Nanobody replacements at the surface of BolA

The target is the cell division protein BolA from Gammaproteobacteria, and the binder is a nanobody (VHH) of 115 residues.

Target sequence: MESDKIKEMLASALGDCDIEVDITGNKLVLRLVSDIFEGLSQVKRQKKVYAILNDMVTSGEVHAVTMYTSTPREIGR

Starting nanobody: QVQLQESGGGLVQAGGSLRLSCAVSGITVSINNMYWYRQAPGKQRELVAIIWANGNILYADSAKGRFTISRDNTKNTVYLQMDNLKPEDTAVYYCNADYNGEEYWGQGTQVTVSS

Co-folded model of the target and the binder:
């Protein structure tokens, strides 16, 4: 499983989003920054991403995930 | 009306097991995405596991290898089998679903793991 491929799949589905992907073994850590999260709870933000990860679970590439979501304003951008 | 009711929590020693149940009415678990979340005091609510409508399963890193999500379509119930429990698993566990653009949560069930 390659981090660049995961990043491309997420970018294609989410649109305008800064994405950092860390892979350790079969574990995936995602850091996402985007205005698409504005006005959403952390649970709702993460669920937008989980929908995309379902496709990756089907392919057998993802088994465990940790996720951090922010808007640009929340991180001073 | 959609209702989610968790049960099966309690006090258990480290290394022990618990099975949580989520009885669901108003939506059909076999065709909806179902989630387990947990919240420890002073912490944000965090994902534990997902079972998607298509049957795919994903775990949070902290749960992988120890917890198992499943569902029983005839009882319209979702389960979380928790094995090899640790003190850091102490939290209120919530069942969750989305339906018609709305977010539904159970009242939660307390899990307390003593060392």
């Amino acid at each position: 499983m390659e981090s660049d491929k995961i990043k491309e799949m997420l970018a294609s589905a989410l649109g305008d989003c800064d994405i950092e992907v860390d892979i350790t073994g079969n574990k995936l850590v995602l850091r996402l920054v985007s205005d698409i999260f504005e006005g959403l709870s952390q649970v709702k933000r993460q669920k937008k991403v989980y929908a995309i990860l379902n496709d990756m679970v089907t392919s057998g590439e993802v088994h465990a995930v940790t996720m951090y979501t922010s808007t640009p304003r929340e991180i001073g951008r | 009306q959609v209702q989610l009711q968790e049960s099966g929590g309690g006090l258990v020693q480290a290394g022990g097991s618990l099975r949580l149940s989520c009885a669901v009415s108003g939506i059909t678990v076999s065709i909806n995405n179902m989630y387990w979340y947990r919240q420890a005091p002073g912490k944000q609510r965090e994902l534990v596991a997902i079972i998607w409508a298509n049957g795919n399963i994903l775990y949070a890193d902290s749960a992988k290898g120890r917890f198992t999500i499943s569902r029983d379509n005839t009882k319209n119930t979702v389960y979380l089998q928790m094995d090899n429990l640790k003190p850091e698993d102490t939290a209120v566990y919530y069942c969750n679903a989305d339906y018609n653009g709305e977010e539904y949560w159970g009242q939660g069930t307390q899990v307390t793991v003593s060392s």

The site spans a helical region of the target from Q42 to T58, the loop and strand from V62 to T66, and N26 and K27. Numbering runs sequentially along each chain and follows no antibody scheme. All structures and binding outcomes here are computed predictions, and none is measured. Each variant is built on, and compared with, the best design so far, called the incumbent.

Variant 1. The replacements are N to M at position 56 in CDR2 and E to I at position 103 in CDR3. Binder N56 hydrogen-bonds to target N54 and T58 and rests against V57, while binder E103 grazes target V43 and K44. With both in place, the target is predicted to be engaged less well than by the starting design, which remains the incumbent. M56 only brushes target N54, and I103 lies against target K44 and K47. The lost hydrogen bonds may be responsible, but neither replacement is tested alone.

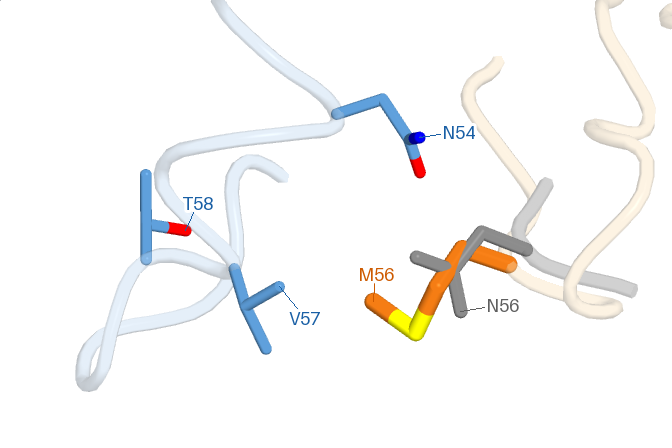
N to M at position 56 beside target N54, V57 and T58, with the old side chain gray, the new one orange and target residues blue. Here and below, any dashes link polar atoms that lie close in one sampled model; the discussion ignores those that don't recur across predictions.

Variant 2. The replacement is W to F at position 52 in CDR2, where the tryptophan lies against target Y50, N54 and V57. This comes out as a predicted gain for binding, and the variant becomes the incumbent. F52 keeps its contact with target Y50 and N54 but gives up V57. A smaller aromatic ring may sit more comfortably against the helix.

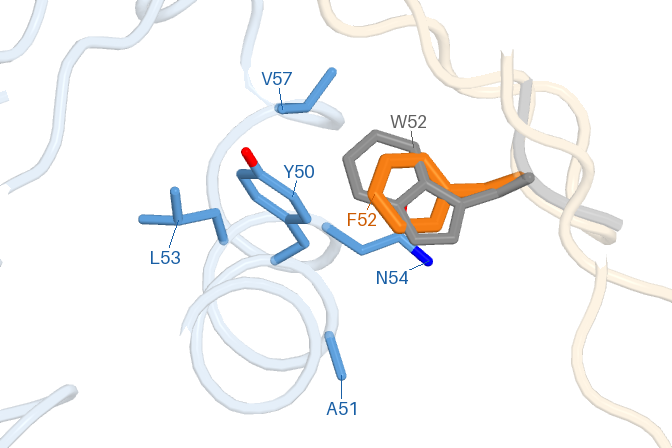
W to F at position 52, with target Y50, N54 and V57.

Variant 3. The replacement is D to Q at position 98 in CDR3, where the aspartate forms a salt bridge with target K47. Its predicted effect is to weaken binding greatly, so D98 stays. The neutral glutamine hardly reaches the lysine. Binder E103 forms a salt bridge with K47 instead, yet does not make up the loss, which suggests that the placement of the negative charge matters.

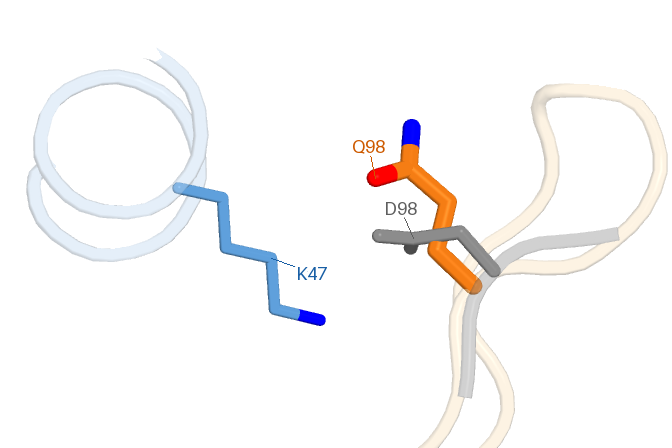
D to Q at position 98, with target K47.

Variant 4. The replacement is Y to L at position 59 in CDR2, where the tyrosine's backbone hydrogen-bonds to that of target V65. Predicted binding afterwards is worse than the incumbent's, and the leucine is dropped. L59 pairs with the backbone of target H63 as well as V65, and binder K64 gains a hydrogen bond to target N26. These added contacts do not explain the loss.

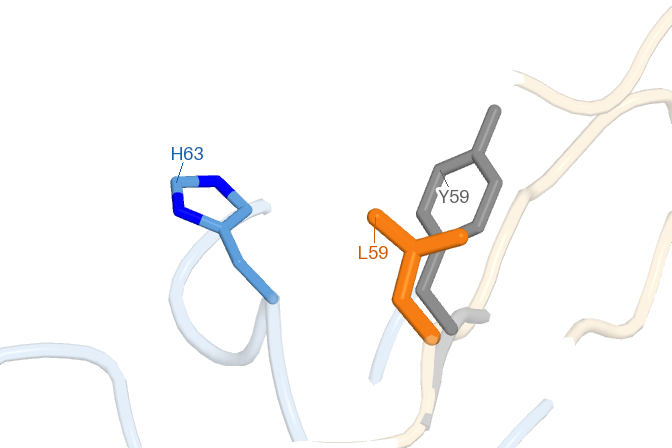
Y to L at position 59, with target H63.

Variant 5. Two CDR2 replacements come together, F to S at position 52 and N to Q at position 54. Binder F52 rests on target Y50 and N54, and binder N54 skims target N54 and T58. Relative to the incumbent, the pair makes a far poorer predicted binder and is discarded. Both new residues make only faint contact. Binder L47 leaves target Y50, and binder N56 loses its bond to the backbone of target N54. New links from binder K64 to target N26 and binder E103 to target K47 do not compensate. Removing the ring plausibly loosens the whole patch, though the glutamine may contribute.

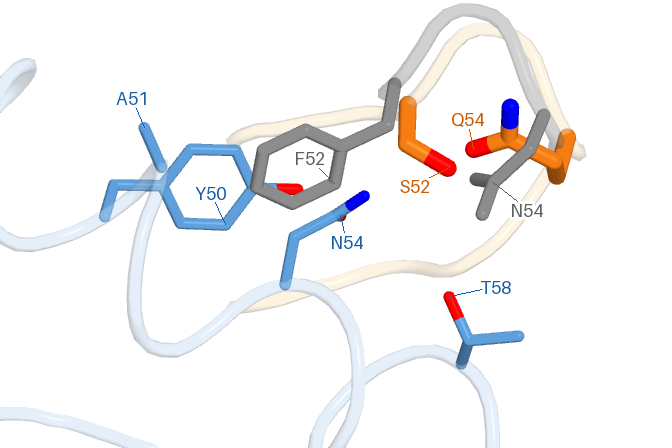
F to S at position 52 and N to Q at position 54, with target Y50, N54 and T58.

Variant 6. The replacement is Y to F at position 59, where the tyrosine pairs with target V65 through the backbone. With phenylalanine in place, the target is predicted to be engaged better, and this variant becomes the incumbent. F59 bonds to the backbone of target H63 and V65, just as leucine does, so those bonds cannot explain the difference. An aromatic ring without the hydroxyl may best support this stretch of the nanobody.

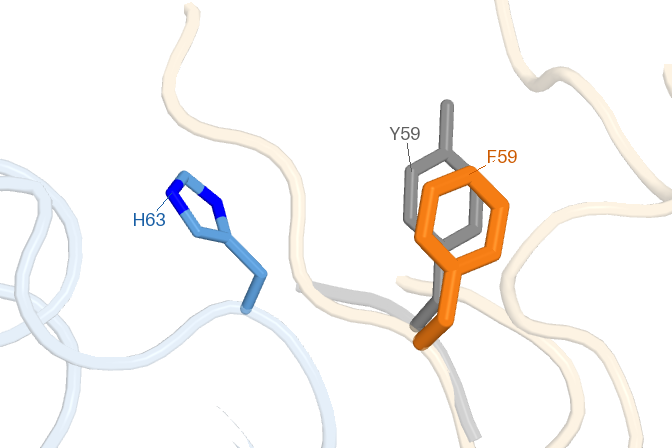
Y to F at position 59, with target H63.

Variant 7. The replacement is N to A at position 54, where the binder's asparagine lightly touches target N54 and T58. This counts as a predicted loss for binding and is not kept. The alanine makes no lasting contact, and binder F52 slips away from target Y50. The asparagine may therefore help shape the loop that presents the ring.

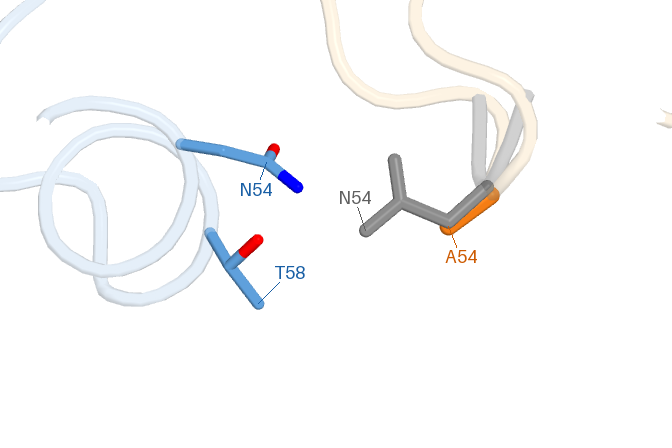
N to A at position 54, with target N54 and T58.

Variant 8. The replacement is I to A at position 57 in CDR2, where the isoleucine only grazes target V57. The predicted effect is a large weakening of binding, so I57 stays. Alanine grazes the same residue, leaving the result unexplained by target contacts. The larger side chain may brace CDR2 within the nanobody.

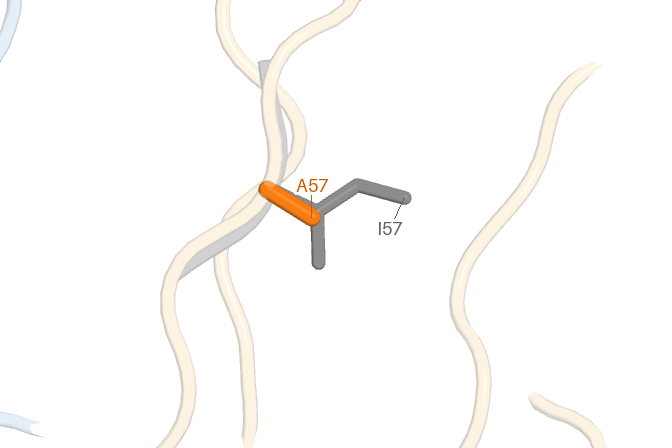
I to A at position 57, with no target residue close enough to be drawn.

Variant 9. The replacements are N to Q at position 56 and F to L at position 59. Binder N56 hydrogen-bonds to target N54 and T58 and touches V57, while binder F59 pairs with the backbone of target H63 and V65. Predicted binding afterwards is far worse than the incumbent's, and neither is kept. The nanobody has no reliable modelled placement, so new contacts cannot be read. Leucine is already unfavorable in variant 4, and the longer glutamine may add a poor fit.

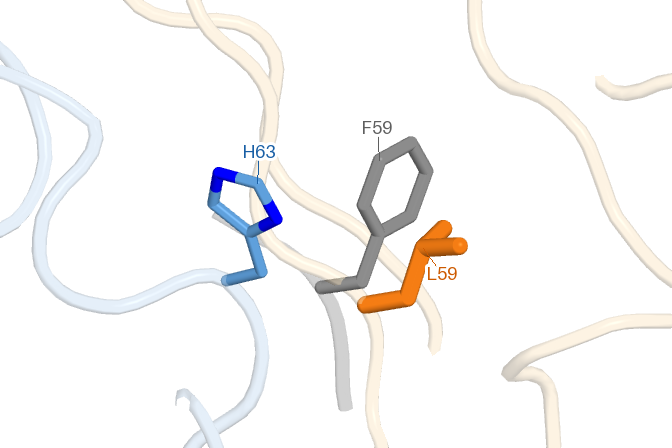
F to L at position 59, with target H63.

Variant 10. The replacements are Y to S at position 35 in CDR1 and L to I at position 58 in CDR2. Binder Y35 lies against target K47, and binder L58 against target H63, A64 and V65. Relative to the incumbent, this is a much poorer predicted binder and is set aside. The modelled complex is too uncertain to describe. Serine removes a ring from beside the lysine, and isoleucine moves a branch closer to the backbone. Either could disturb the fit.

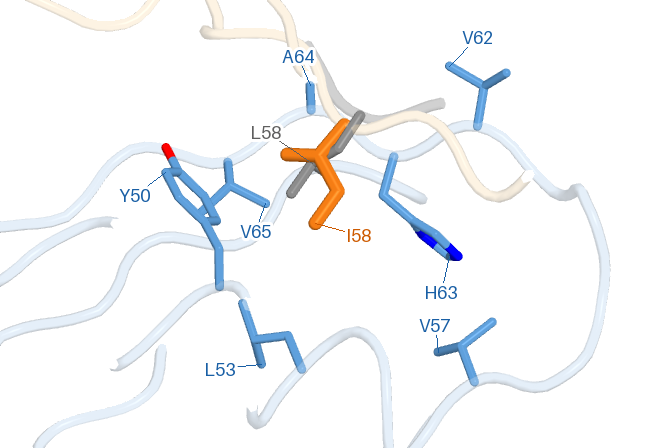
L to I at position 58, with target Y50, V57, H63, A64 and V65.

Variant 11. The replacement is I to V at position 50 in CDR2, where the isoleucine contacts target Y50. With valine in place, the target is predicted to be engaged less well, so I50 stays. Valine, one carbon smaller, no longer holds contact with the tyrosine. Binder N56 gains a bond to the backbone of target V57 and binder L58 reaches target L53, but the lost hydrophobic contact appears to matter more.

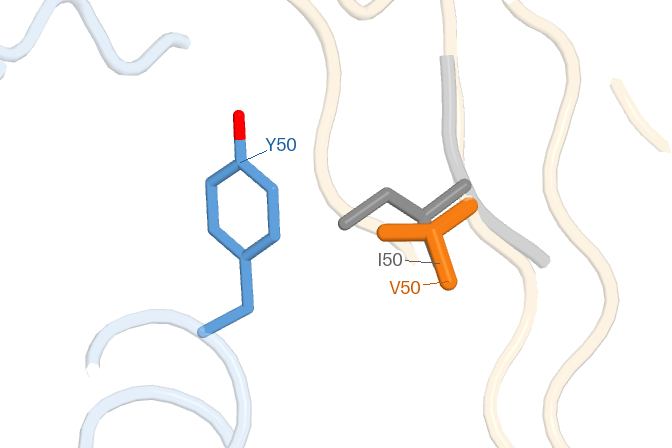
I to V at position 50, with target Y50.

Variant 12. The replacements are F to Y at position 52 and N to S at position 56. Binder F52 rests on target Y50 and N54, and binder N56 hydrogen-bonds to target N54 and T58 while touching V57. Together they are a predicted gain for binding, and the variant becomes the incumbent. Y52 hydrogen-bonds to the backbone of target Y50 and lies against N54 and V57. S56 loses the bond to the backbone of target N54 but still bonds to N54 and T58, and nestles against V57 and T58. Binder N54 also gains a bond to target T58. The short serine may let the loop settle closer while the tyrosine adds a polar anchor, but the credit cannot be divided.

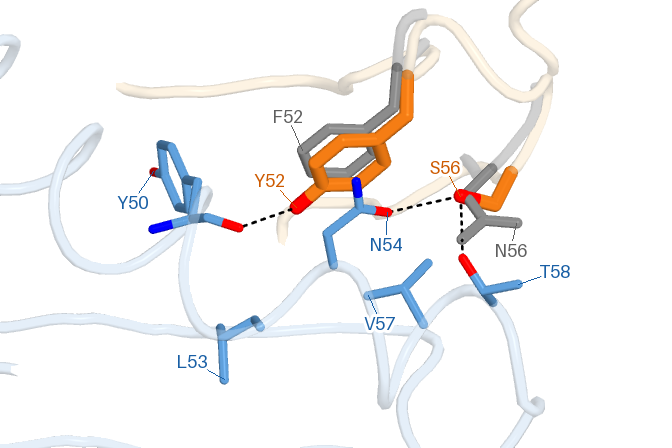
F to Y at position 52 and N to S at position 56, with target Y50, N54, V57 and T58.

Variant 13. The replacement is I to A at position 57, now in the updated loop, where the isoleucine skims target V57 and H63. It is predicted to weaken binding and is not kept. A57 still brushes target V57, but binder S56 no longer sits snugly against target T58. As in variant 8, this is consistent with I57 supporting its neighbors.

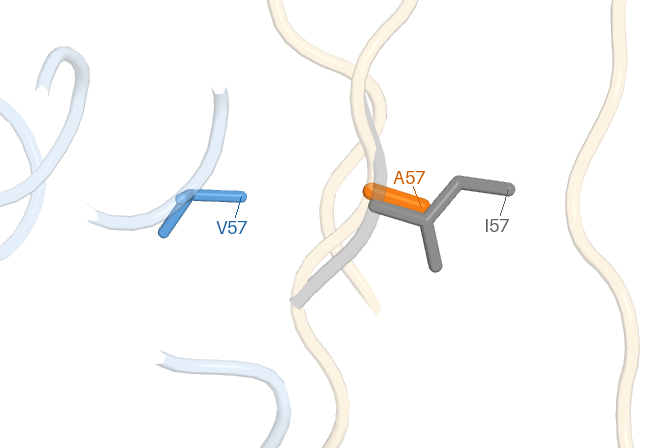
I to A at position 57, with target V57.

Variant 14. The replacements are Y to S at position 35 and N to Y at position 96 in CDR3. Binder Y35 lies against target K47, and binder N96 hydrogen-bonds to it. Predicted binding afterwards falls far below the incumbent's, and both are dropped. No dependable binding arrangement emerges. Two partners of the lysine change at once, which probably disrupts its pocket, though neither replacement is isolated.

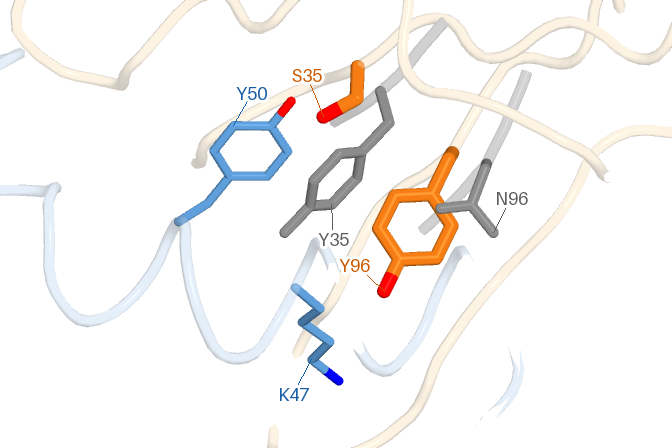
Y to S at position 35 and N to Y at position 96, with target K47 and Y50.

Variant 15. The replacement is V to I at position 29 in CDR1, where the valine has no persistent contact with the target. Relative to the incumbent, this makes a roughly equivalent predicted binder, and the incumbent stays. Isoleucine also stays clear of the target, as might be expected for a conservative change outside the interface.

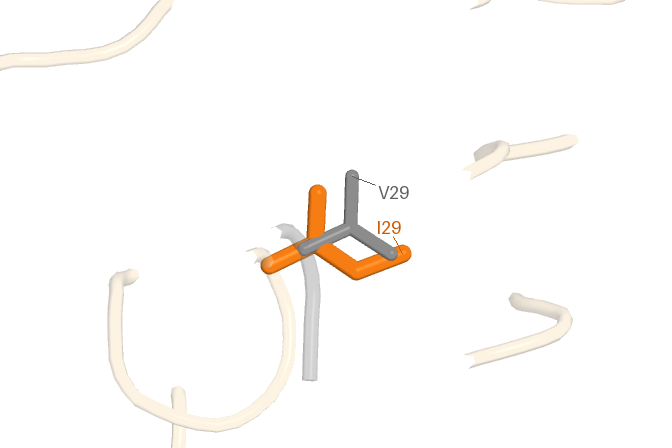
V to I at position 29, with no target residue close enough to be drawn.

Variant 16. The replacements are Y to N at position 52 and L to I at position 58. Binder Y52 bonds to the backbone of target Y50 and touches N54 and V57, while binder L58 spans target Y50, V57 and H63 to V65. With both in place, the target is predicted to be engaged far less well, so neither is kept. N52 hydrogen-bonds to target Y50 and N54 and rests on Y50. I58 keeps target Y50, V57 and V65 but loses H63 and A64, and binder S56 lets go of target T58. Losing the ring, the leucine's reach, or both could account for the drop.

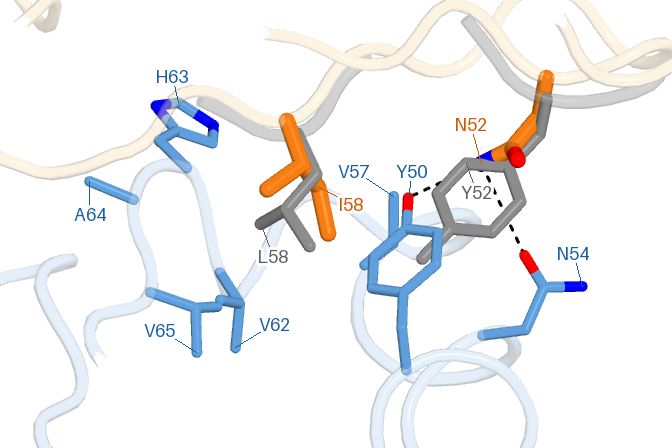
Y to N at position 52 and L to I at position 58, with target Y50, N54, V57 and H63 to V65.

The best design overall is variant 12, which carries Y52, S56 and F59. It is predicted to bind far better than the starting nanobody, and its interface is modelled with confidence.

Final sequence: QVQLQESGGGLVQAGGSLRLSCAVSGITVSINNMYWYRQAPGKQRELVAIIYANGSILFADSAKGRFTISRDNTKNTVYLQMDNLKPEDTAVYYCNADYNGEEYWGQGTQVTVSS

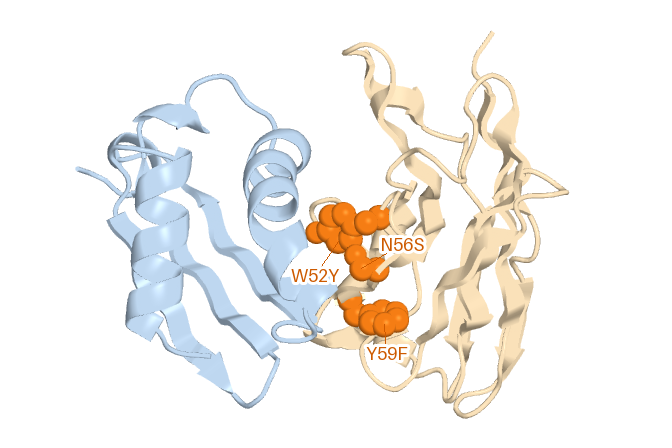
The final complex, with the target pale blue, the binder pale orange and side chains that differ from the start as orange spheres.

Around target K47, the predictions favor a negative charge at binder position 98, accompanied by binder Y35, Y37 and N96. Along the helix from target Y50 to T58, they favor isoleucine at binder position 50, a single aromatic ring at 52, asparagine at 54 and, alongside Y52, a small hydrogen-bonding serine at 56. At the target's strand, the preferred design has leucine at 58 and phenylalanine at 59, with binder F59 and D61 pairing backbone to backbone and D61 forming a salt bridge with target K27.

The predictions argue against neutralizing binder D98, trimming I50, N54 or I57, and placing leucine at 59. Small polar residues at 52, longer ones at 56, serine at 35, isoleucine at 58 and tyrosine at 96 also fare poorly, but these appear only in paired replacements and are less certain things to avoid.